Biochemist: The target is a gamma-glutamylcyclotransferase AIG2-like domain-containing protein from Alphaproteobacteria.

Target sequence: MTGQGPEHRLATYGTLSPGESNFAQLADLQGTWSRGTVRGHRLPSGTGPAEGYPVFRADPSGPEVPVHLLYSPDLPTHWPRLDAFEGEGYRRAVIEVQTPDGPVLANIYLAA

Starting minibinder: NNMSEKELEKKLEEMRKKIIKAGGKADDKTIDEMKVDLNELIWSIIEDPEKAKIFGKRLREIHILFMELKKQR

In silico complex, binder last:
Amino acid sequence: MTGQGPEHRLATYGTLSPGESNFAQLADLQGTWSRGTVRGHRLPSGTGPAEGYPVFRADPSGPEVPVHLLYSPDLPTHWPRLDAFEGEGYRRAVIEVQTPDGPVLANIYLAA
Amino acid sequence: NNMSEKELEKKLEEMRKKIIKAGGKADDKTIDEMKVDLNELIWSIIEDPEKAKIFGKRLREIHILFMELKKQR
């Protein structure tokens, strides 16, 4: 079913998260928010285009990092806009998110 | 579970008015308190699909107003 894959999920850890500076990019998408963790390293600043903004580097052997998890049927039509908004300092990839109901796959914006 | 739709309606309007009234004159403590209050409203809405449908657009507008308030300082 189209609503169950990672194309309908976004994990956030920085300015897109609920209440953060760029939450408006996601605030009116249909769906629901929840919480989870991903393994890797959240850095308070990237380099180059991401300087001054949080970035994440995935590492399956790394520590658990808290994320917010958006499920939204709207996301597939918004990926081009969100990719353009994040820009060259980030790349979008699929990651496993641990939730109270078990692991799910979601998109996440990683350090480029 | 936490707030009814009627309670959310009232609190969102109160937050909008508070942001507009504060303008660029709010001090850091006031901004921090408003952020806490707004985050409570955000999470009360976005974890519930029915509330997100009803209030999502208005929540977005109020969040934008709050971010603009922070920039004006």
């Amino acid at each position: 079913m189209t609503g169950q894959g990672p194309e309908h999920r976004l994990a956030t850890y920085g300015t897109l998260s609920p209440g953060e500076s760029n939450f408006a990019q996601l605030a009116d998408l249909q769906g629901t928010w929840s919480r989870g963790t991903v393994r890797g390293h959240r850095l308070p600043s990237g380099t180059g285009p991401a300087e001054g903004y949080p970035v994440f580097r995935a590492d399956p052997s790394g520590p658990e990092v808290p994320v917010h998890l958006l499920y939204s049927p709207d996301l597939p039509t918004h990926w081009p806009r969100l990719d353009a908004f994040e820009g060259e300092g980030y790349r979008r990839a699929v990651i496993e998110v641990q939730t109270p109901d078990g692991p799910v796959l979601a998109n996440i914006y990683l350090a480029a | 579970n936490n707030m009814s739709e009627k309670e959310l309606e009232k609190k969102l309007e109160e937050m909008r008015k508070k942001i507009i009234k504060a303008g660029g004159k709010a001090d850091d403590k006031t901004i921090d308190e408003m952020k806490v209050d707004l985050n409570e409203l955000i999470w009360s809405i976005i974890e519930d699909p029915e509330k997100a449908k009803i209030f999502g657009k208005r929540l977005r507008e109020i969040h934008i107003l709050f971010m603009e308030l922070k920039k004006q300082r």

Structural biologist: Every structure and outcome here is a computed prediction, untested by experiment.

Biochemist: How do K to N at position 57 and L to Y at 59 change the binder's affinity?

Structural biologist: They are predicted to lower it sharply. Both original residues, in helix 3, only graze the target, at D28 and F23 respectively. The mutant cannot be placed reliably, which such faint contacts don't explain. The starting design remains the running best.

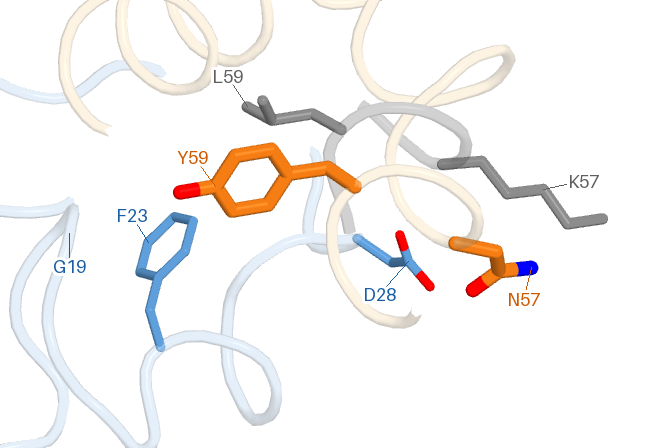
L59Y and K57N near target G19, F23 and D28, with old side chains gray, new ones orange and target residues blue. In every panel, a dashed line is a polar contact in that particular model; a bond that most other predictions lack is treated as absent in the text.

Biochemist: Does W to L at 43, with R to Y at 60, raise, lower or preserve binding?

Structural biologist: It lowers predicted binding greatly, leaving no dependable binding mode. W43, in helix 2, lies against target P18, W33, R35 and H68. R60 touches target A24, A27 and D28 and hydrogen-bonds to the A24 backbone. Losing either the broad ring or the flexible, charged arm could be responsible.

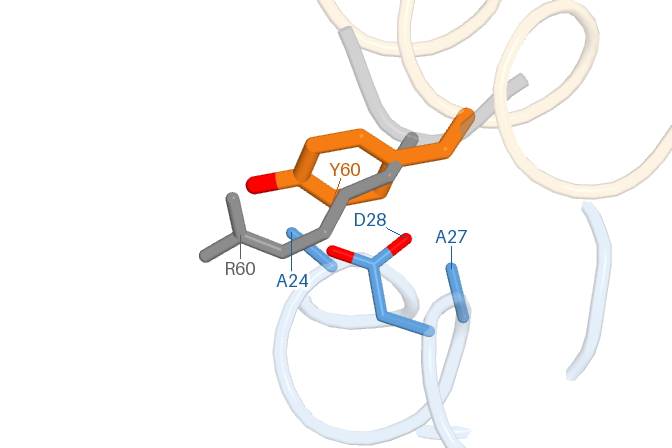
R60Y beside target A24, A27 and D28.

Biochemist: Does the mutant with H to F at 63 gain or lose affinity?

Structural biologist: It gains predicted affinity and becomes the running best. H63, in helix 3, touches target G19 and F23 and hydrogen-bonds to the E20 backbone. Phenylalanine gives up that bond but also reaches A24, so extra nonpolar contact may more than compensate.

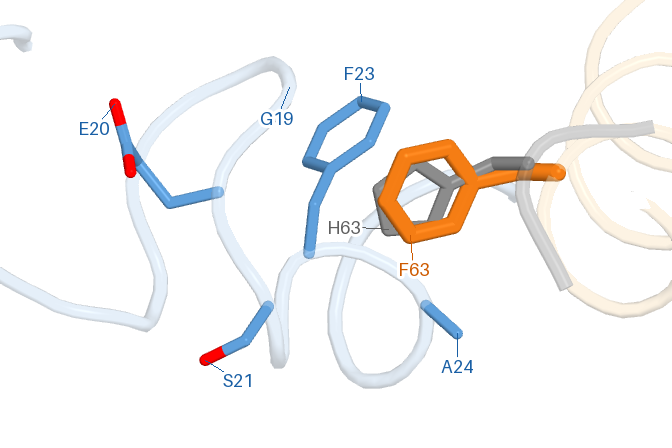
H63F among target G19, E20, S21, F23 and A24.

Biochemist: What happens with F back to H at 63, plus Q to R at 72?

Structural biologist: Modelled affinity falls, so F63 stays. Histidine recovers the bond to target E20 but loses A24, and binder R60 loses a salt bridge to target D28. Neither residue at 72 engages the target consistently, which points tentatively to the reversal.

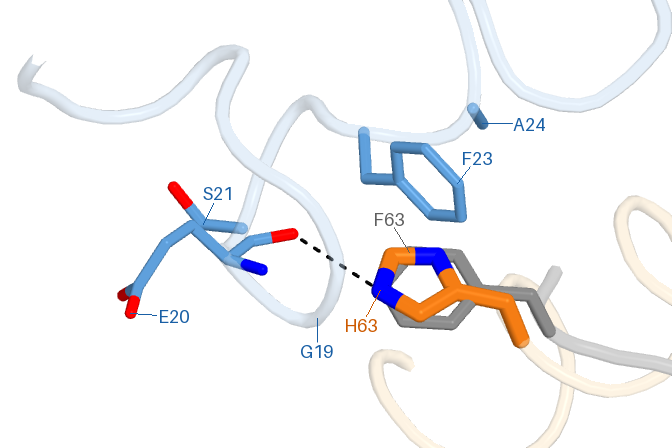
F63H beside target G19, E20, F23 and A24.

Biochemist: Which way does binding move with W to F at 43, A to I at 52 and F to H at 63?

Structural biologist: Up, in the prediction, and all three enter the running best. The smaller F43 retains only target P18. I52 rests against target Q30, whereas alanine just brushed G31. H63 bonds to the target's E20 backbone and touches S21 and F23. Binder R60 loses its salt bridge, but I42 gains target P18 and E47 gains a backbone hydrogen bond to target T32. The binder may be seating differently, though no single substitution can take the credit.

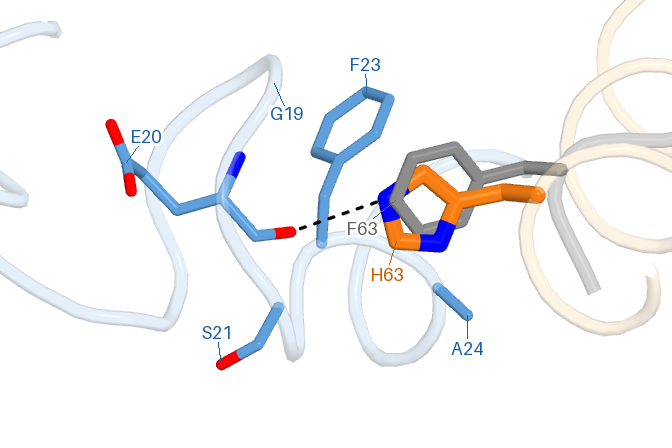
F63H with target E20, S21, F23 and their neighbors.

Biochemist: Is P to Y at 49 a gain or a loss?

Structural biologist: A large predicted loss. Proline, at the start of helix 3, lightly touches target G31 and T32. Tyrosine makes fuller contact, with Q30 and G31, but binder E47 loses its bond to T32. The bulky ring, or the loss of proline's rigidity, may displace the preceding loop.

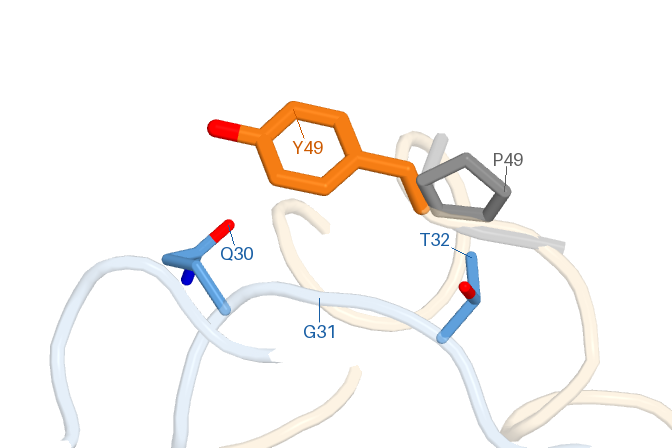
P49Y beside target Q30, G31 and T32.

Biochemist: How do M to L at 15 and L to I at 41 affect affinity?

Structural biologist: They are expected to raise it, and both join the running best. These positions, in helices 1 and 2, have no persistent target contact before or after. Yet binder P49 now settles against target T32, and L59 against target A27. I infer an indirect effect through the way the helices fit together.

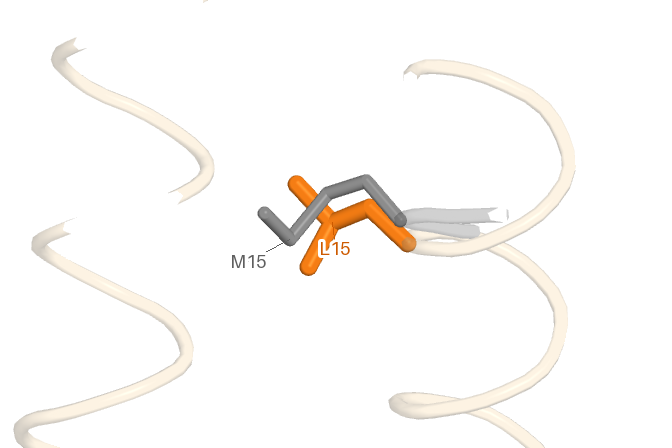
M15L, with no target residue close enough to draw.

Biochemist: Tell me whether I to S at 42 raises, lowers or preserves binding.

Structural biologist: It lowers predicted binding drastically, and the binder's placement becomes uncertain. I42, in helix 2, covers target P18 and F23. Serine is small and polar, so it presumably leaves those hydrophobic rings poorly covered.

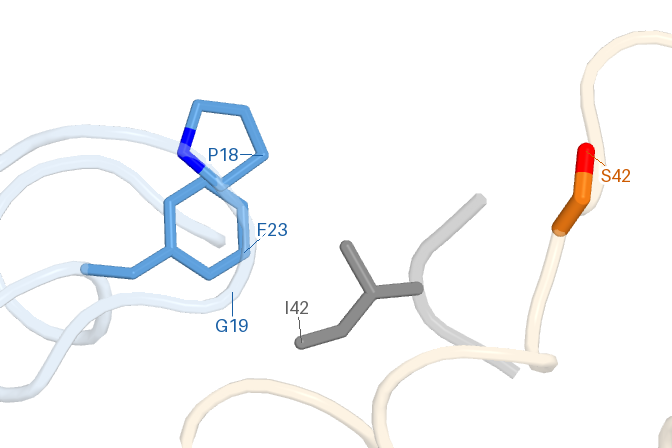
I42S, laid onto the earlier design's pose, near target P18, G19 and F23.

Biochemist: Does affinity rise or fall with E to D at 47, D to A at 48 and L to I at 59?

Structural biologist: It is predicted to fall. In the binder's loop, D47 merely skims target T32 and W33, without E47's backbone bond, and A48 loses a faint touch on T32. I59 only brushes target F23 and A27, loosening leucine's contact with A27. Binder I46 also loses F23, so the cost may be spread around.

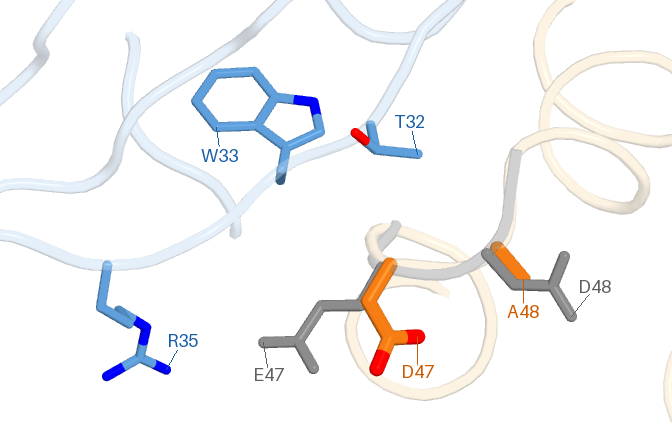
E47D and D48A near target T32, W33 and R35.

Biochemist: What does K to A at 53 do to affinity?

Structural biologist: Very little, as computed, and the running best stands. This helix 3 lysine only grazes target Q30. Alanine drops that contact, and binder P49 slips off target T32, suggesting that neither contact is essential.

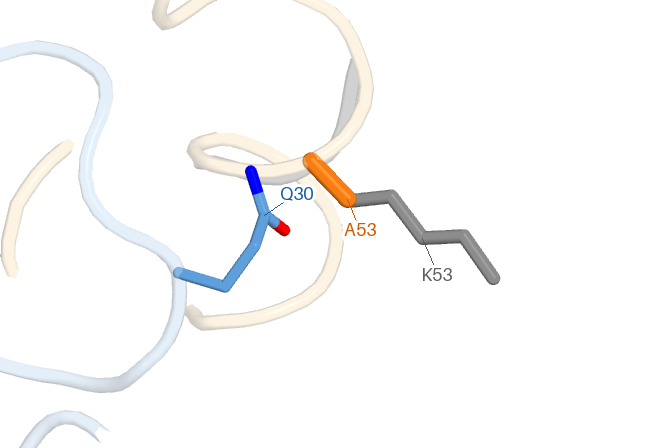
K53A beside target Q30.

Biochemist: Is binding raised, lowered or preserved by E to G at 47, L to V at 59 and R to V at 60?

Structural biologist: Lowered steeply, by prediction, with no convincing complex. E47 supplies the backbone bond to target T32, L59 meets A27, and R60 lies over A24 and D28. Glycine may slacken the loop, while valines have less reach and favor helices less.

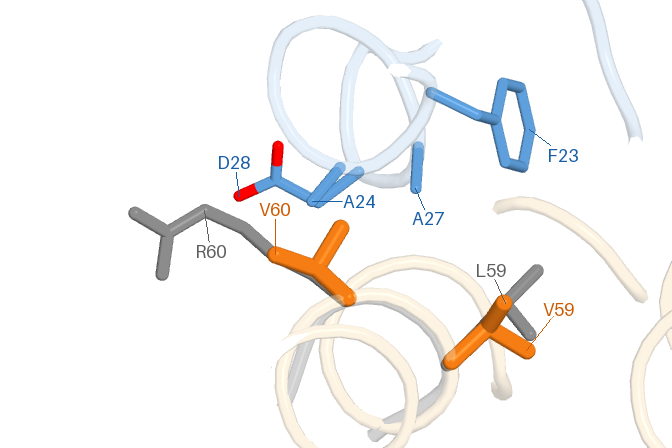
R60V and L59V, laid onto the earlier design's pose, near target F23, A24, A27 and D28.

Biochemist: Does K to G at 57 gain or lose anything?

Structural biologist: Neither, as predicted affinity holds about level, and the running best keeps lysine. Both residues make only glancing contact with target D28, so the positive charge seems dispensable.

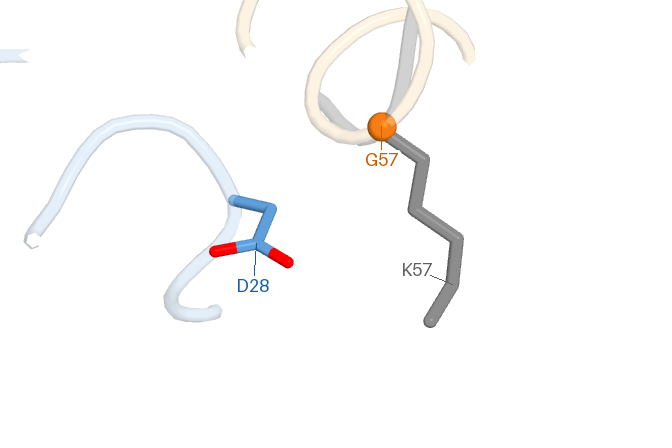
K57G beside target D28.

Biochemist: How does affinity respond to K to N at both 53 and 57, with H to V at 63?

Structural biologist: It is expected to drop a long way, and no reliable arrangement emerges. The lysines hardly reach target Q30 and D28, whereas H63 bonds to the E20 backbone and touches S21, F23 and A24. Valine lacks both the ring and its hydrogen bonding, making it a suspect. However, N57 features in an earlier large loss too.

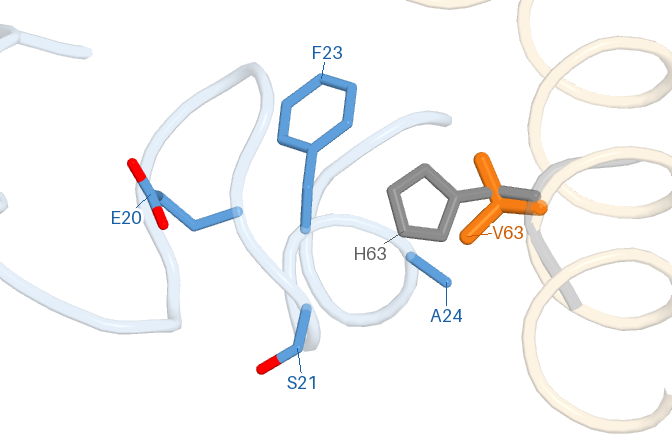
H63V, laid onto the earlier design's pose, near target E20, S21, F23 and A24.

Biochemist: Say whether G to L at 56 strengthens, weakens or preserves binding.

Structural biologist: It weakens predicted binding severely, leaving the binder without a trustworthy position. G56 sits where helix 3 passes target A27 and D28, just brushing them. There is probably no room for leucine.

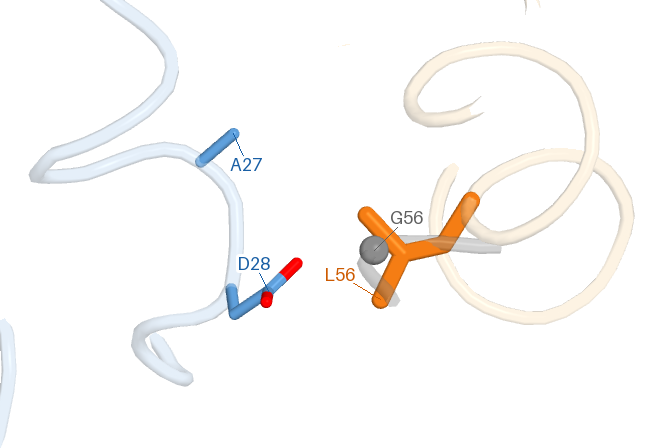
G56L beside target A27 and D28.

Biochemist: Is affinity gained or lost with I to F at 46 and P to H at 49?

Structural biologist: Much is lost in the prediction, and the complex is poorly defined. I46, in helix 2, nestles against target P18, F23 and W33, with a backbone-to-backbone hydrogen bond to W33. P49 rests on target T32. Larger rings could crowd either site.

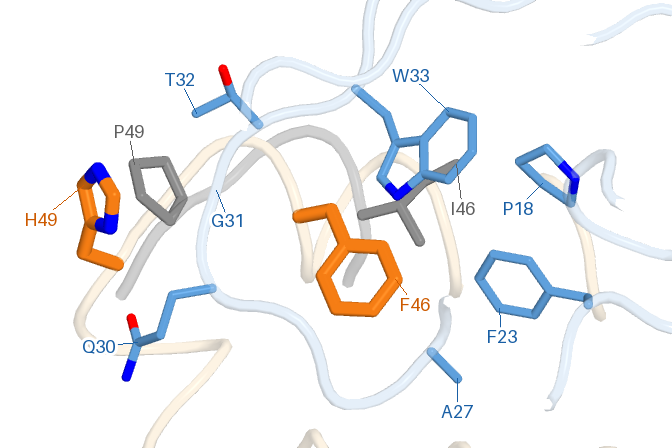
I46F and P49H near target P18, F23, T32 and W33.

Biochemist: What is the effect of K to E at 35 with H to Y at 63?

Structural biologist: Predicted affinity is much lower. E35, in helix 2, loses lysine's slight contact with target G19. Y63 bonds to the target's G19 and E20 backbones and still touches F23, but gives up histidine's contacts with S21 and A24. Binder I42 also loses target P18. Tyrosine may shift the binder, though the charge reversal could matter too.

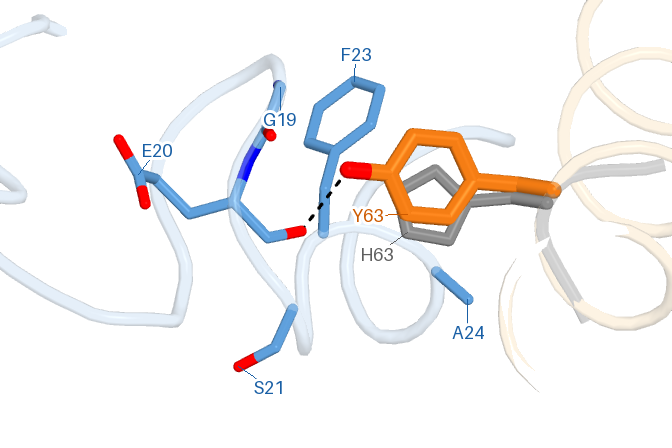
H63Y among target G19, E20, S21, F23 and A24.

Biochemist: Do K to A at 35, N to I at 39 and D to E at 48 raise, lower or preserve binding?

Structural biologist: They lower predicted binding heavily, and the docking becomes unreliable. K35 and N39 only skim target G19, as D48 does T32. Those contacts don't account for so large a change.

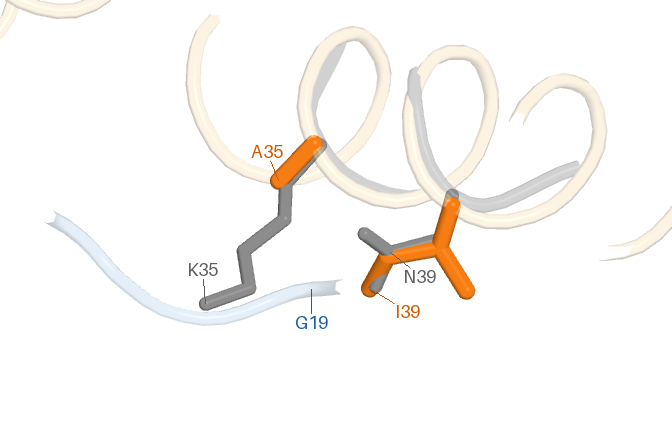
K35A and N39I, laid onto the earlier design's pose, near target G19.

Biochemist: Does the mutant with L to F at 15, I to V at 46 and K to P at 53 gain or lose affinity?

Structural biologist: It loses a great deal of predicted affinity. Position 15 stays off the target. The shorter V46 keeps target F23 and W33 but loses P18 and the backbone bond to W33, and binder E47's bond to T32 also goes. P53 and I52 now press against target Q30, but proline may distort helix 3.

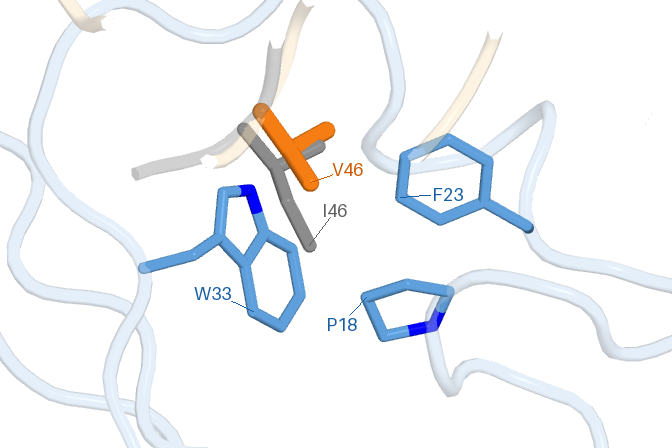
I46V beside target P18, F23 and W33.

Biochemist: Which design is best overall?

Structural biologist: The one carrying M15L, L41I, W43F and A52I, with histidine restored at 63. It is predicted to bind far better than the start, with a confidently modelled interface.

Final sequence: NNMSEKELEKKLEELRKKIIKAGGKADDKTIDEMKVDLNEIIFSIIEDPEKIKIFGKRLREIHILFMELKKQR

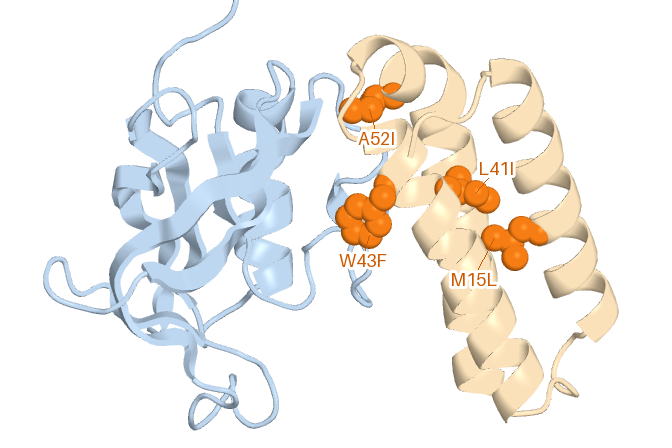
The final complex, target pale blue and binder pale orange, with side chains that differ from the start as orange spheres.

Biochemist: What does this target want from a binder?

Structural biologist: The predictions favor hydrophobic coverage of target P18, F23 and W33, supplied by binder I42, F43 and I46. They also favor backbone hydrogen bonds from binder I46 and E47 to target W33 and T32, with compact P49 alongside.

Along helix 3, the preferred design has tiny G56, L59 against target A27, long R60 over A24 and D28, and nonpolar I64 and M67 against A24 and S21. Position 63 suits histidine or phenylalanine against target F23, perhaps depending on its neighbors. The lysines at 53 and 57 each appear dispensable.

The clearest things to avoid are serine at 42, tyrosine at 49 and leucine at 56, each costly alone. Resizing I46 or replacing R60 also looks risky, though that evidence comes only from combined substitutions.